# Reading an antibody interface with a bacterial DUF433 protein

The target, a bacterial DUF433 domain-containing protein: MSSAETTERVPIHTDADGVVRVASTRVTLDTIVAAFDAGATAEEIAQQYPSVALADVYSVITYYLRHQSDVCAYLQKRQQQAATVRQENERRFPPSGVRERLLARRR

The starting antibody Fv: VH: QVQLVQSGAEVKKPGASVKVSCKASGYNSFGVDIHWVRQAPGQGLEWVGWINPALSFKFYAQKFRGRVTMTRDTSISTAYMELSRLRSDDTAVYYCARNIGEGRTLAVDYWGRGTLVTVSS VL: QAVLTQPPSVSGAPGQRVTISCTGSSSDLRASDEVHWYQQLPGTAPKLLIYGNNKRPSGVPDRFSGSKSGTSASLAITGLQAEDEADYYCQSDVDGGNYAVFGGGTQLTVL

This is the structural model for those sequences.
């Protein structure tokens, strides 16, 4: 067997906040996976996000299909982190606190 | 503050294996790549490889393929490097370091204090 | 395996400017490859000084600067101080950013 395997990097990078993005773009892994799960073809995704090369879209989809549990765990953690930020913002600036202050002013 | 806390020094015999741990704290470590770099006494830096802890993909320097395994436990924010079939020239300080997270660069900005692994008969 | 060549040692007097080179063949350090620089004080872990050829992380004084031209990169240190006496390493991201390689290191002596 004479074949040599050159392993190309999965075309992603992770920023300092732990967000996984596609190639050298700001398009997130979340975006590509969500579009694919909603039924978009790789070609349609590349048209929607023209900063991402079609080859990179296929590489990300291939990675997702081969590593669904890892990607799904990542996406769940992302959703948990987004919910935590929302809860902290609402605790700091509670909607009910604004309403109560407005009602107190009418008294 | 960012911290990478490594396991303590190890003394091993030739042919054994060693597993070094690197626990991240002070930042969202879940998806941030961890590199492993070693330095033999009086020698320069030698890159061993890196792992993405969220997605579990990894890249090893050619010299270490077949002997190194990088793993992680995301529940405790810890990365591991295991080196098998140890020889005396594996004696080195083993550092973990986090990727700076600037595009696709492999630059690392925060380092652990290092783990001395001594291989002697 | 890519090879990055640094001078084994350089020296300078306090207040002077020194440069440290990092060179490779066209296959070992391509024009598109990024170079990073680390300082290692005795008995400590390395510290990032420069990344992406010429960018300084927060907290690194502007007397440290980097540049790259073709297959050659350079770290410049101006206003040399006694505390700059250390080992300096270049790193390149090779093979399209999949692998890293370090130069052999340069010992800087402040006279």
């Amino acid at each position: 067997m004479s074949s040599a395997e050159t392993t190309e990097r999965v075309p992603i990078h992770t920023d300092a906040d732990g967000v996984v993005r596609v190639a050298s773009t700001r398009v997130t892994l979340d975006t590509i996976v969500a579009a694919f799960d909603a039924g978009a073809t790789a070609e349609e995704i590349a048209q929607q996000y023209p900063s991402v090369a079609l080859a990179d879209v296929y590489s990300v989809i291939t990675y997702y299909l081969r590593h669904q549990s890892d990607v799904c765990a990542y996406l769940q953690k992302r959703q948990q982190q987004a919910a935590t930020v929302r809860q902290e913002n609402e605790r700091r600036f509670p909607p009910s606190g604004v309403r109560e202050r407005l009602l107190a002013r009418r008294r | 503050q960012v911290q990478l806390v490594q396991s303590g020094a190890e003394v091993k015999k030739p042919g054994a294996s060693v597993k070094v741990s690197c626990k991240a704290s002070g930042y969202n470590s879940f998806g941030v790549d961890i590199h492993w770099v070693r330095q033999a006494p009086g020698q320069g830096l030698e890159w061993v490889g890196w792992i993405n802890p969220a997605l579990s993909f990894k890249f090893y320097a050619q010299k270490f393929r077949g002997r190194v395994t990088m793993t992680r436990d995301t529940s405790i924010s810890t990365a591991y490097m295991e080196l098998s079939r140890l020889r005396s020239d594996d004696t080195a300080v083993y550092y973990c370091a986090r990727n700076i997270g600037e595009g696709r660069t492999l630059a690392v900005d925060y380092w652990g204090r290092g783990t001395l692994v001594t291989v002697s008969s | 395996q890519a090879v990055l060549t640094q001078p084994p040692s350089v020296s300078g007097a306090p207040g002077q400017r020194v440069t440290i080179s990092c060179t490779g063949s066209s296959s070992d350090l391509r024009a598109s490859d990024e170079v990073h620089w680390y300082q290692q004080l005795p008995g400590t872990a390395p510290k990032l000084l420069i990344y992406g050829n010429n960018k300084r992380p927060s907290g690194v004084p502007d007397r440290f600067s980097g540049s790259k031209s073709g297959t050659s990169a350079s770290l410049a240190i101006t206003g040399l101080q006694a505390e700059d006496e250390a080992d300096y390493y270049c790193q390149s991201d090779v093979d399209g950013g999949n692998y890293a390689v370090f130069g052999g290191g340069t010992q800087l002596t402040v006279l």

Binder residues are marked HC (heavy chain) or LC (light chain), and numbering runs sequentially along each chain. All structures and outcomes here are computed, not measured.

At the starting site, CDR-H1 reaches target Thr14, Asp17 and the helical residues Tyr74, Lys77 and Gln81. CDR-H2 covers a largely hydrophobic patch that includes target Ile12, Leu29 and Val71, while CDR-H3 and CDR-L3 meet around target Arg9.

## CDR-H2 and CDR-L3

Is HC Ala54Ser worth making?

Result: Not for binding; no change is expected. Alanine grazes target Asp70 and Tyr74, and serine only Tyr74. Elsewhere, HC Gly101 gains a backbone hydrogen bond with target Ala16, perhaps offsetting the bonds HC Asn28 loses to target Asp17 and Gln81.

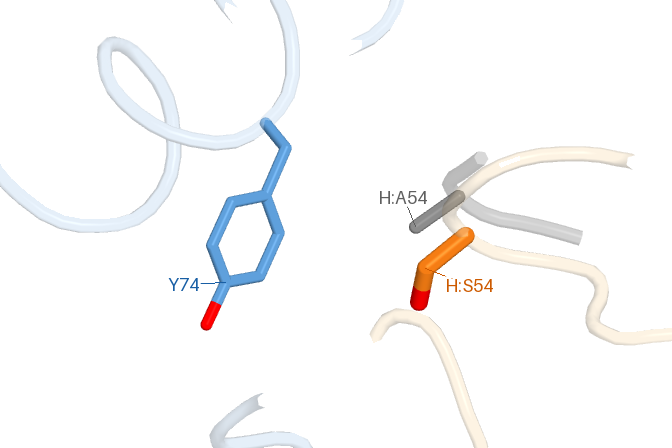
HC Ala54Ser beside target Tyr74, with the old side chain gray, the new one orange and the target blue. Here and below, any dashes link polar atoms that lie close in one sampled model; the description keeps to bonds found in a majority of the models.

Is the LC Asn98Leu variant an upgrade or a downgrade?

Result: A large predicted downgrade. Asparagine rests against target Arg9, whereas the leucine variant cannot be placed reliably, so its contacts are unknown.

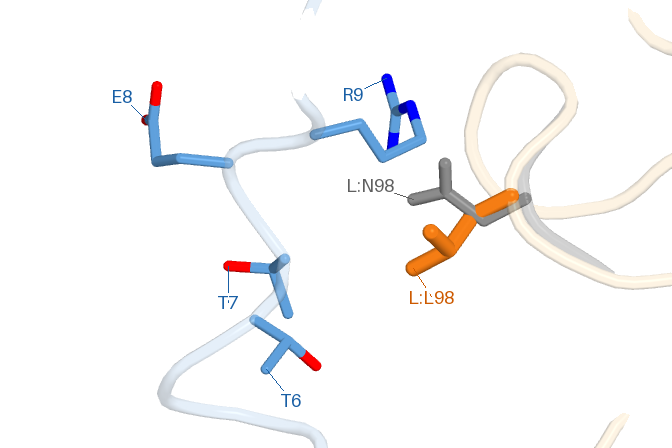
LC Asn98Leu with target Thr7, Glu8 and Arg9.

If you try HC Ser56Tyr, what outcome do you anticipate?

Result: Essentially no change in predicted binding. Both residues only brush target Asp70, so the ring finds no new partner.

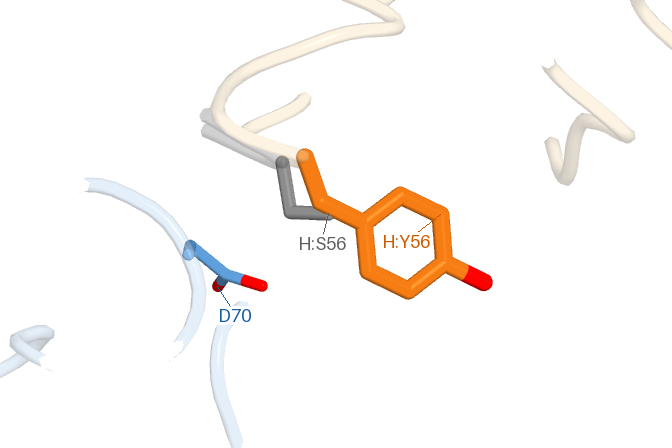
HC Ser56Tyr with target Asp70.

What is the expected affinity change for LC Asn98Thr?

Result: None to speak of. Threonine keeps only a glancing contact with target Arg9, suggesting that asparagine's closer packing contributes little.

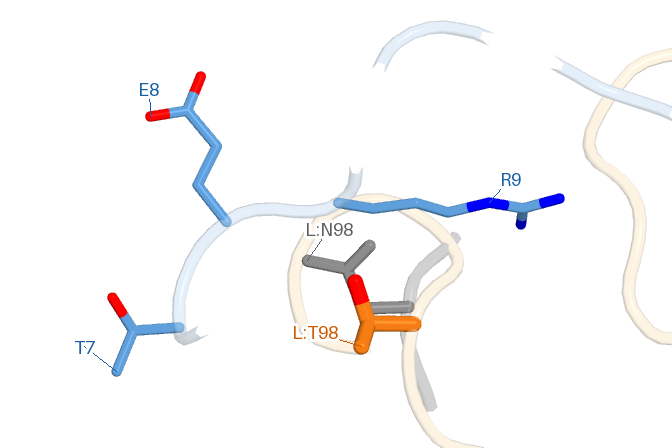
LC Asn98Thr with target Thr7, Glu8 and Arg9.

## Around target His13 and Arg9

Would HC Arg104Trp be worthwhile?

Result: Probably not; binding is predicted to fall sharply. The arginine lies against target His13 and Ala23, and its backbone hydrogen-bonds to target Arg9, despite their like charges. The variant has no dependable bound model; a bulky, rigid ring may fit poorly here.

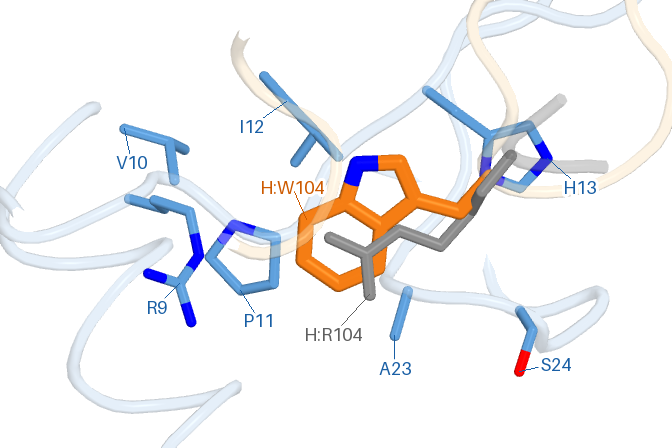
HC Arg104Trp with target Arg9, His13 and Ala23.

Does HC Gly103Leu upgrade or downgrade the binder?

Result: A steep downgrade is predicted. Glycine just skims target His13, and no trustworthy placement emerges with leucine. The loop may need glycine's small size or backbone freedom.

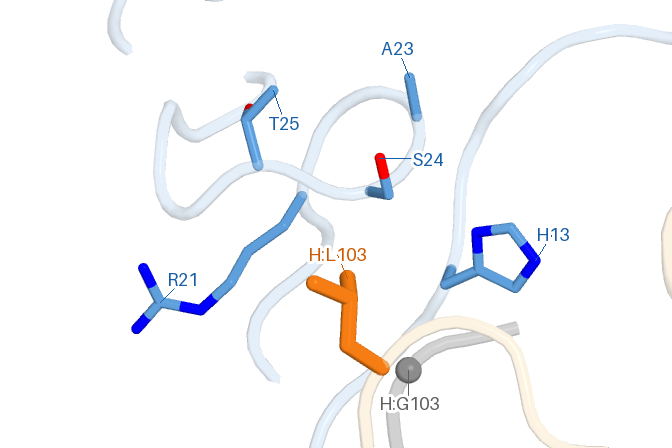
HC Gly103Leu with target His13, Arg21 and Ala23.

What would you anticipate from HC Phe59Tyr?

Result: Essentially unchanged binding is predicted. Tyrosine settles against target Arg9, which phenylalanine hardly reaches, but the closer contact brings no evident benefit.

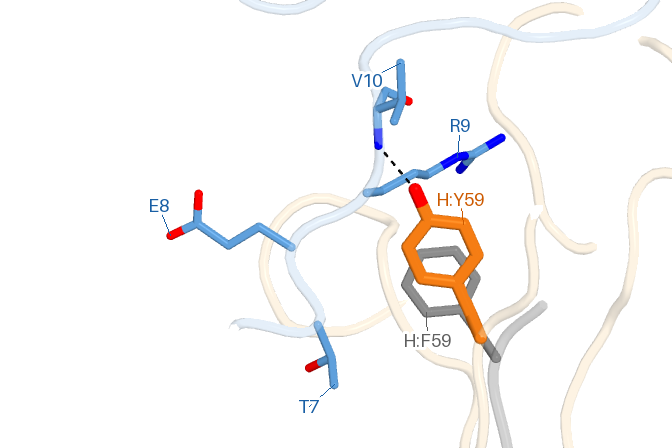
HC Phe59Tyr with target Thr7 and Arg9.

How is affinity expected to change with LC Asn98Arg?

Result: A decrease is predicted. Asparagine leans on target Arg9, and a positive charge beside that residue could be repelled, though the variant's structure is too uncertain to tell.

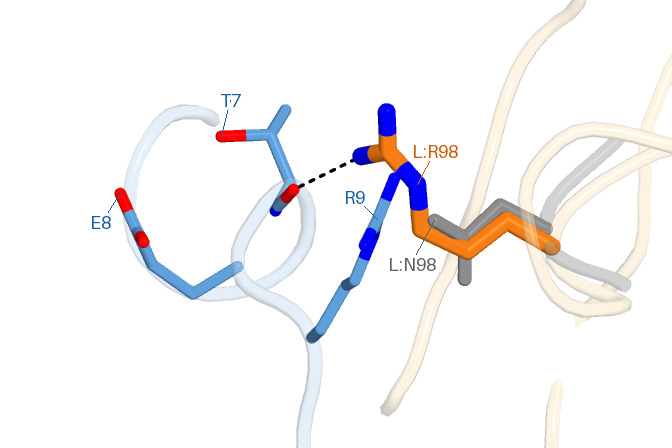
LC Asn98Arg with target Thr7, Glu8 and Arg9.

Is LC Asn98Tyr worth making?

Result: Probably, yes. A large gain in binding is predicted, and this variant replaces the start as the baseline. Tyrosine keeps the contact with target Arg9, adds packing against target Val10 and hydrogen-bonds to the Val10 backbone.

Target Arg9 also changes partners. It trades a hydrogen bond with the LC Gly97 backbone for one with the LC Asp95 backbone, forms a salt bridge with that aspartate, and no longer sits near the charge of HC Arg104. Tyrosine's reach and this better charge pairing plausibly both help.

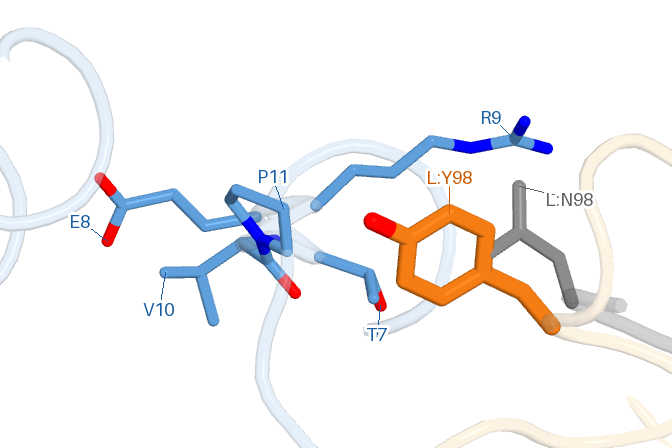
LC Asn98Tyr with target Arg9, Val10 and Pro11.

## CDR-H1 and CDR-H2

Is the HC Gly31Asn variant an upgrade or a downgrade?

Result: A predicted upgrade, which joins LC Tyr98 in the baseline. Glycine's backbone hydrogen bond to target Thr14 gives way to packing against target Gly18 and a hydrogen bond to its backbone, a natural partner for an amide.

HC Val32, Ala54 and Arg104 gain packing against target Ala16, Tyr74 and Ile12, respectively. Meanwhile, HC Asn28 loses its bond to target Gln81, and HC Phe30 leaves target Tyr74 and Lys77. The benefit may partly reflect this wider resettling.

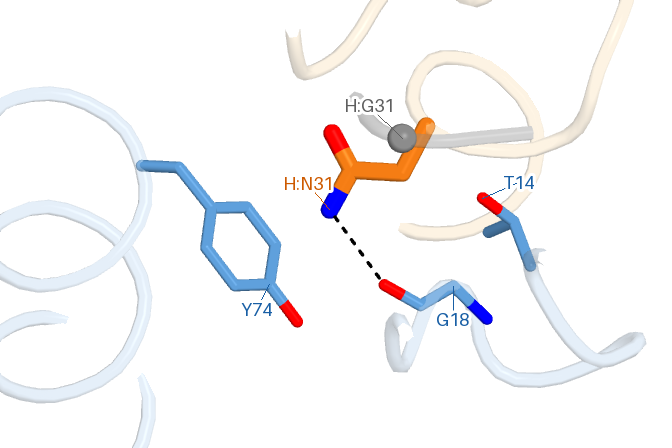
HC Gly31Asn with target Thr14, Gly18 and Tyr74.

If you try HC Ser56Asn, what do you anticipate?

Result: A predicted improvement, also carried into the baseline. Serine by now has no stable target contact, asparagine only grazes target Asp70, and LC Tyr98 loses its packing against target Val10. These contacts do not explain the gain.

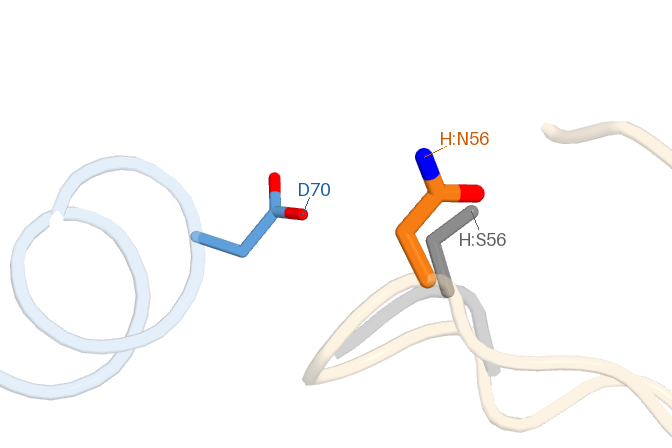
HC Ser56Asn with target Asp70.

## CDR-H3

What is the expected affinity change for HC Arg104Tyr?

Result: A large predicted decrease. Both side chains lie against target Ile12, His13 and Ala23. HC Leu55 and Phe57 even gain contacts with target Tyr63, and LC Tyr98 regains packing against target Val10, leaving the drop unexplained. As with tryptophan, a ring seems a poor substitute for flexible, charged arginine.

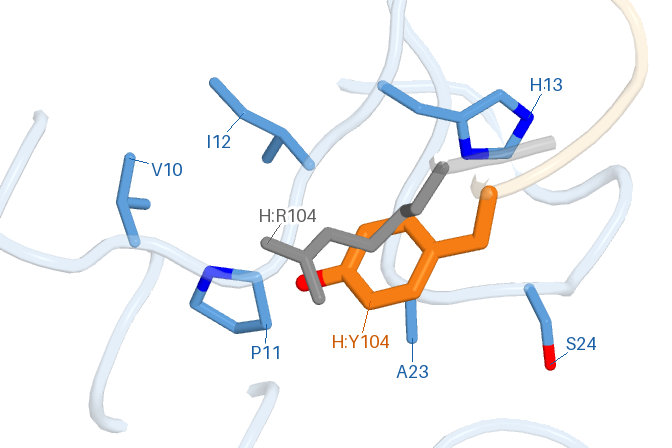
HC Arg104Tyr with target Ile12, His13 and Ala23.

Would HC Gly101Lys be worthwhile?

Result: Probably not; a steep fall in binding is predicted. Glycine makes a backbone-to-backbone hydrogen bond with target Ala16. The lysine variant yields no reliable complex, possibly because a side chain obstructs that close approach.

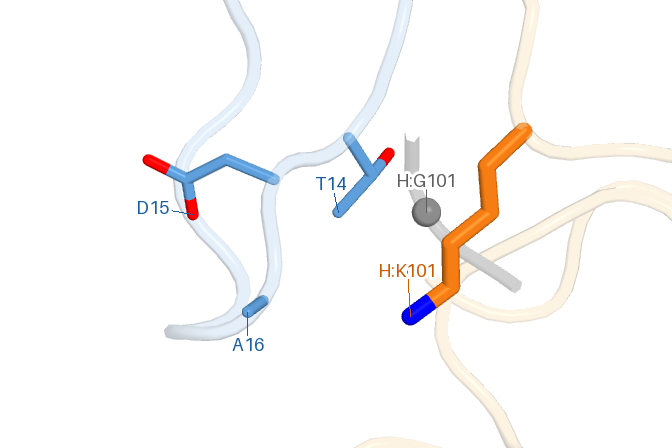
HC Gly101Lys with target Thr14, Asp15 and Ala16.

## The CDR-H2 edge and the light-chain loops

Is HC Asn56Gly an upgrade or a downgrade?

Result: Neither; a sideways move is predicted, and the baseline keeps asparagine. The faint contact with target Asp70 disappears, while LC Tyr98 again packs against target Val10. The amide itself therefore appears dispensable.

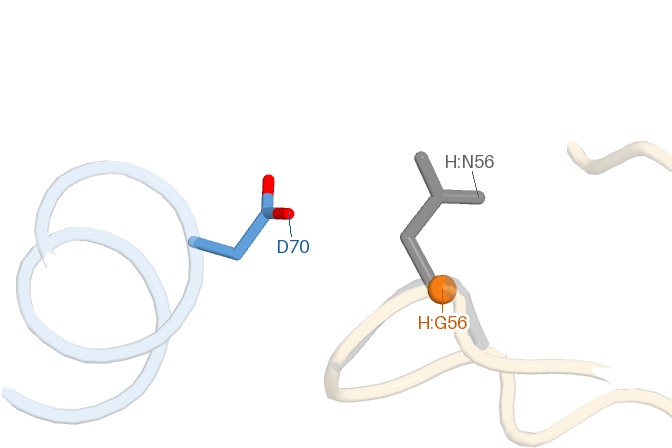
HC Asn56Gly with target Asp70.

What outcome would you anticipate from LC Tyr98Asp?

Result: A large predicted decline. Tyrosine's packing against target Arg9 and its bond to target Val10 are replaced by marginal contacts with target Thr7, Glu8 and Arg9. LC Asp95 loses its salt bridge and hydrogen bond to target Arg9, and HC Arg104 leaves target Ile12.

Target Arg9 regains contacts with HC Trp50 and the HC Arg104 backbone, but the two arginine charges are close again. Simply offering an opposite charge apparently cannot replace the tyrosine.

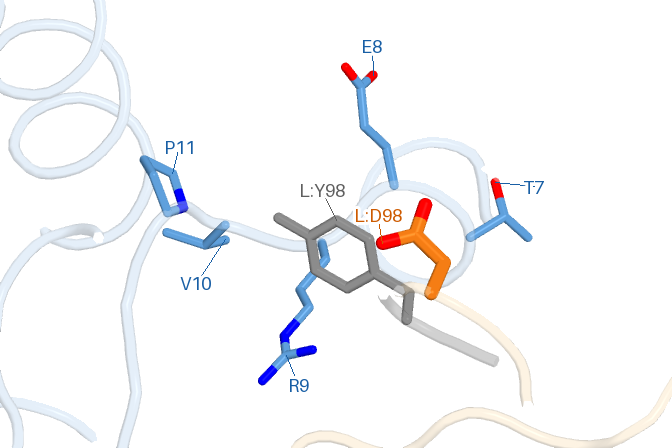
LC Tyr98Asp with target Thr7, Glu8, Arg9 and Val10.

What affinity change is expected for LC Arg30Gly?

Result: None to speak of, so the baseline stands. Neither residue holds a contact with the target from this CDR-L1 position, and LC Tyr98 recovers its packing against target Val10 without evident benefit.

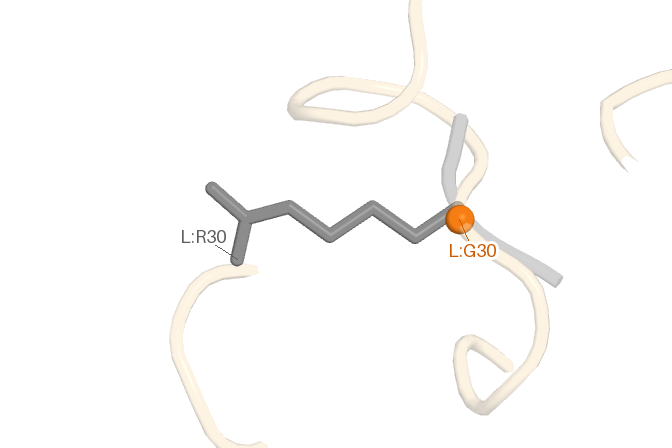
LC Arg30Gly, with no target residue near enough to draw.

Is the reversal LC Tyr98Asn worth making?

Result: Probably not; binding is predicted to fall. Asparagine still rests against target Arg9 but lacks the bond to the target Val10 backbone. Target Arg9 switches its hydrogen bond from LC Asp95 back to LC Gly97 and again nears the charge of HC Arg104. HC Phe59 and Arg104 also lose packing against target Thr7 and Ile12, respectively. Tyrosine thus seems to organize its surroundings.

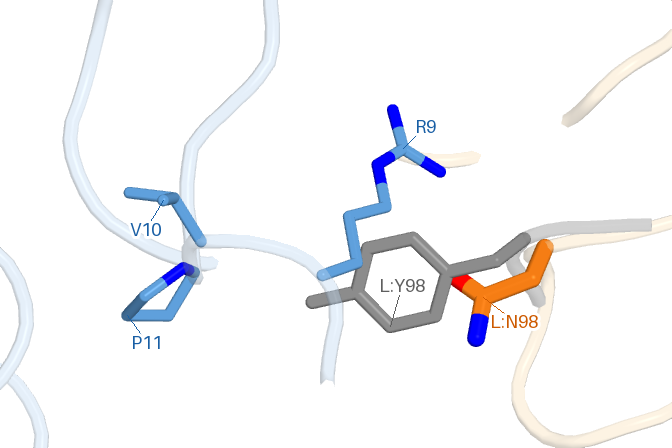
LC Tyr98Asn with target Arg9, Val10 and Pro11.

## The whole interface

The best design combines LC Asn98Tyr, HC Gly31Asn and HC Ser56Asn. It is predicted to bind far better than the start, with a confidently modelled interface.

Its sequence: VH: QVQLVQSGAEVKKPGASVKVSCKASGYNSFNVDIHWVRQAPGQGLEWVGWINPALNFKFYAQKFRGRVTMTRDTSISTAYMELSRLRSDDTAVYYCARNIGEGRTLAVDYWGRGTLVTVSS VL: QAVLTQPPSVSGAPGQRVTISCTGSSSDLRASDEVHWYQQLPGTAPKLLIYGNNKRPSGVPDRFSGSKSGTSASLAITGLQAEDEADYYCQSDVDGGYYAVFGGGTQLTVL

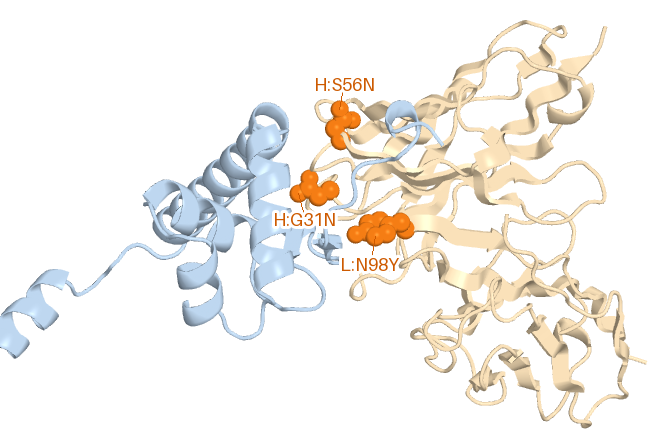
The final complex, with the target pale blue, the binder pale orange and side chains that differ from the start as orange spheres.

Against this target, the predictions favor tyrosine at LC 98, lying along target Arg9 and hydrogen-bonding to the target Val10 backbone, with LC Asp95 supplying the countercharge. They also favor asparagine at HC 31, beside the target Gly18 backbone. At HC 56, asparagine outperforms serine, and glycine does about as well as asparagine.

The modelled interface also rests on hydrophobic HC Leu55 against target Leu29, Val71 and Tyr74, aromatic HC Phe57 against target Ile12, and a hydrogen bond from HC Asn52 to target Thr14, although no variant tests these positions.

In CDR-H3, the predictions favor keeping HC Gly101, Gly103 and Arg104. They argue against lysine at HC 101, leucine at HC 103, tryptophan or tyrosine at HC 104, and leucine, arginine or aspartate at LC 98.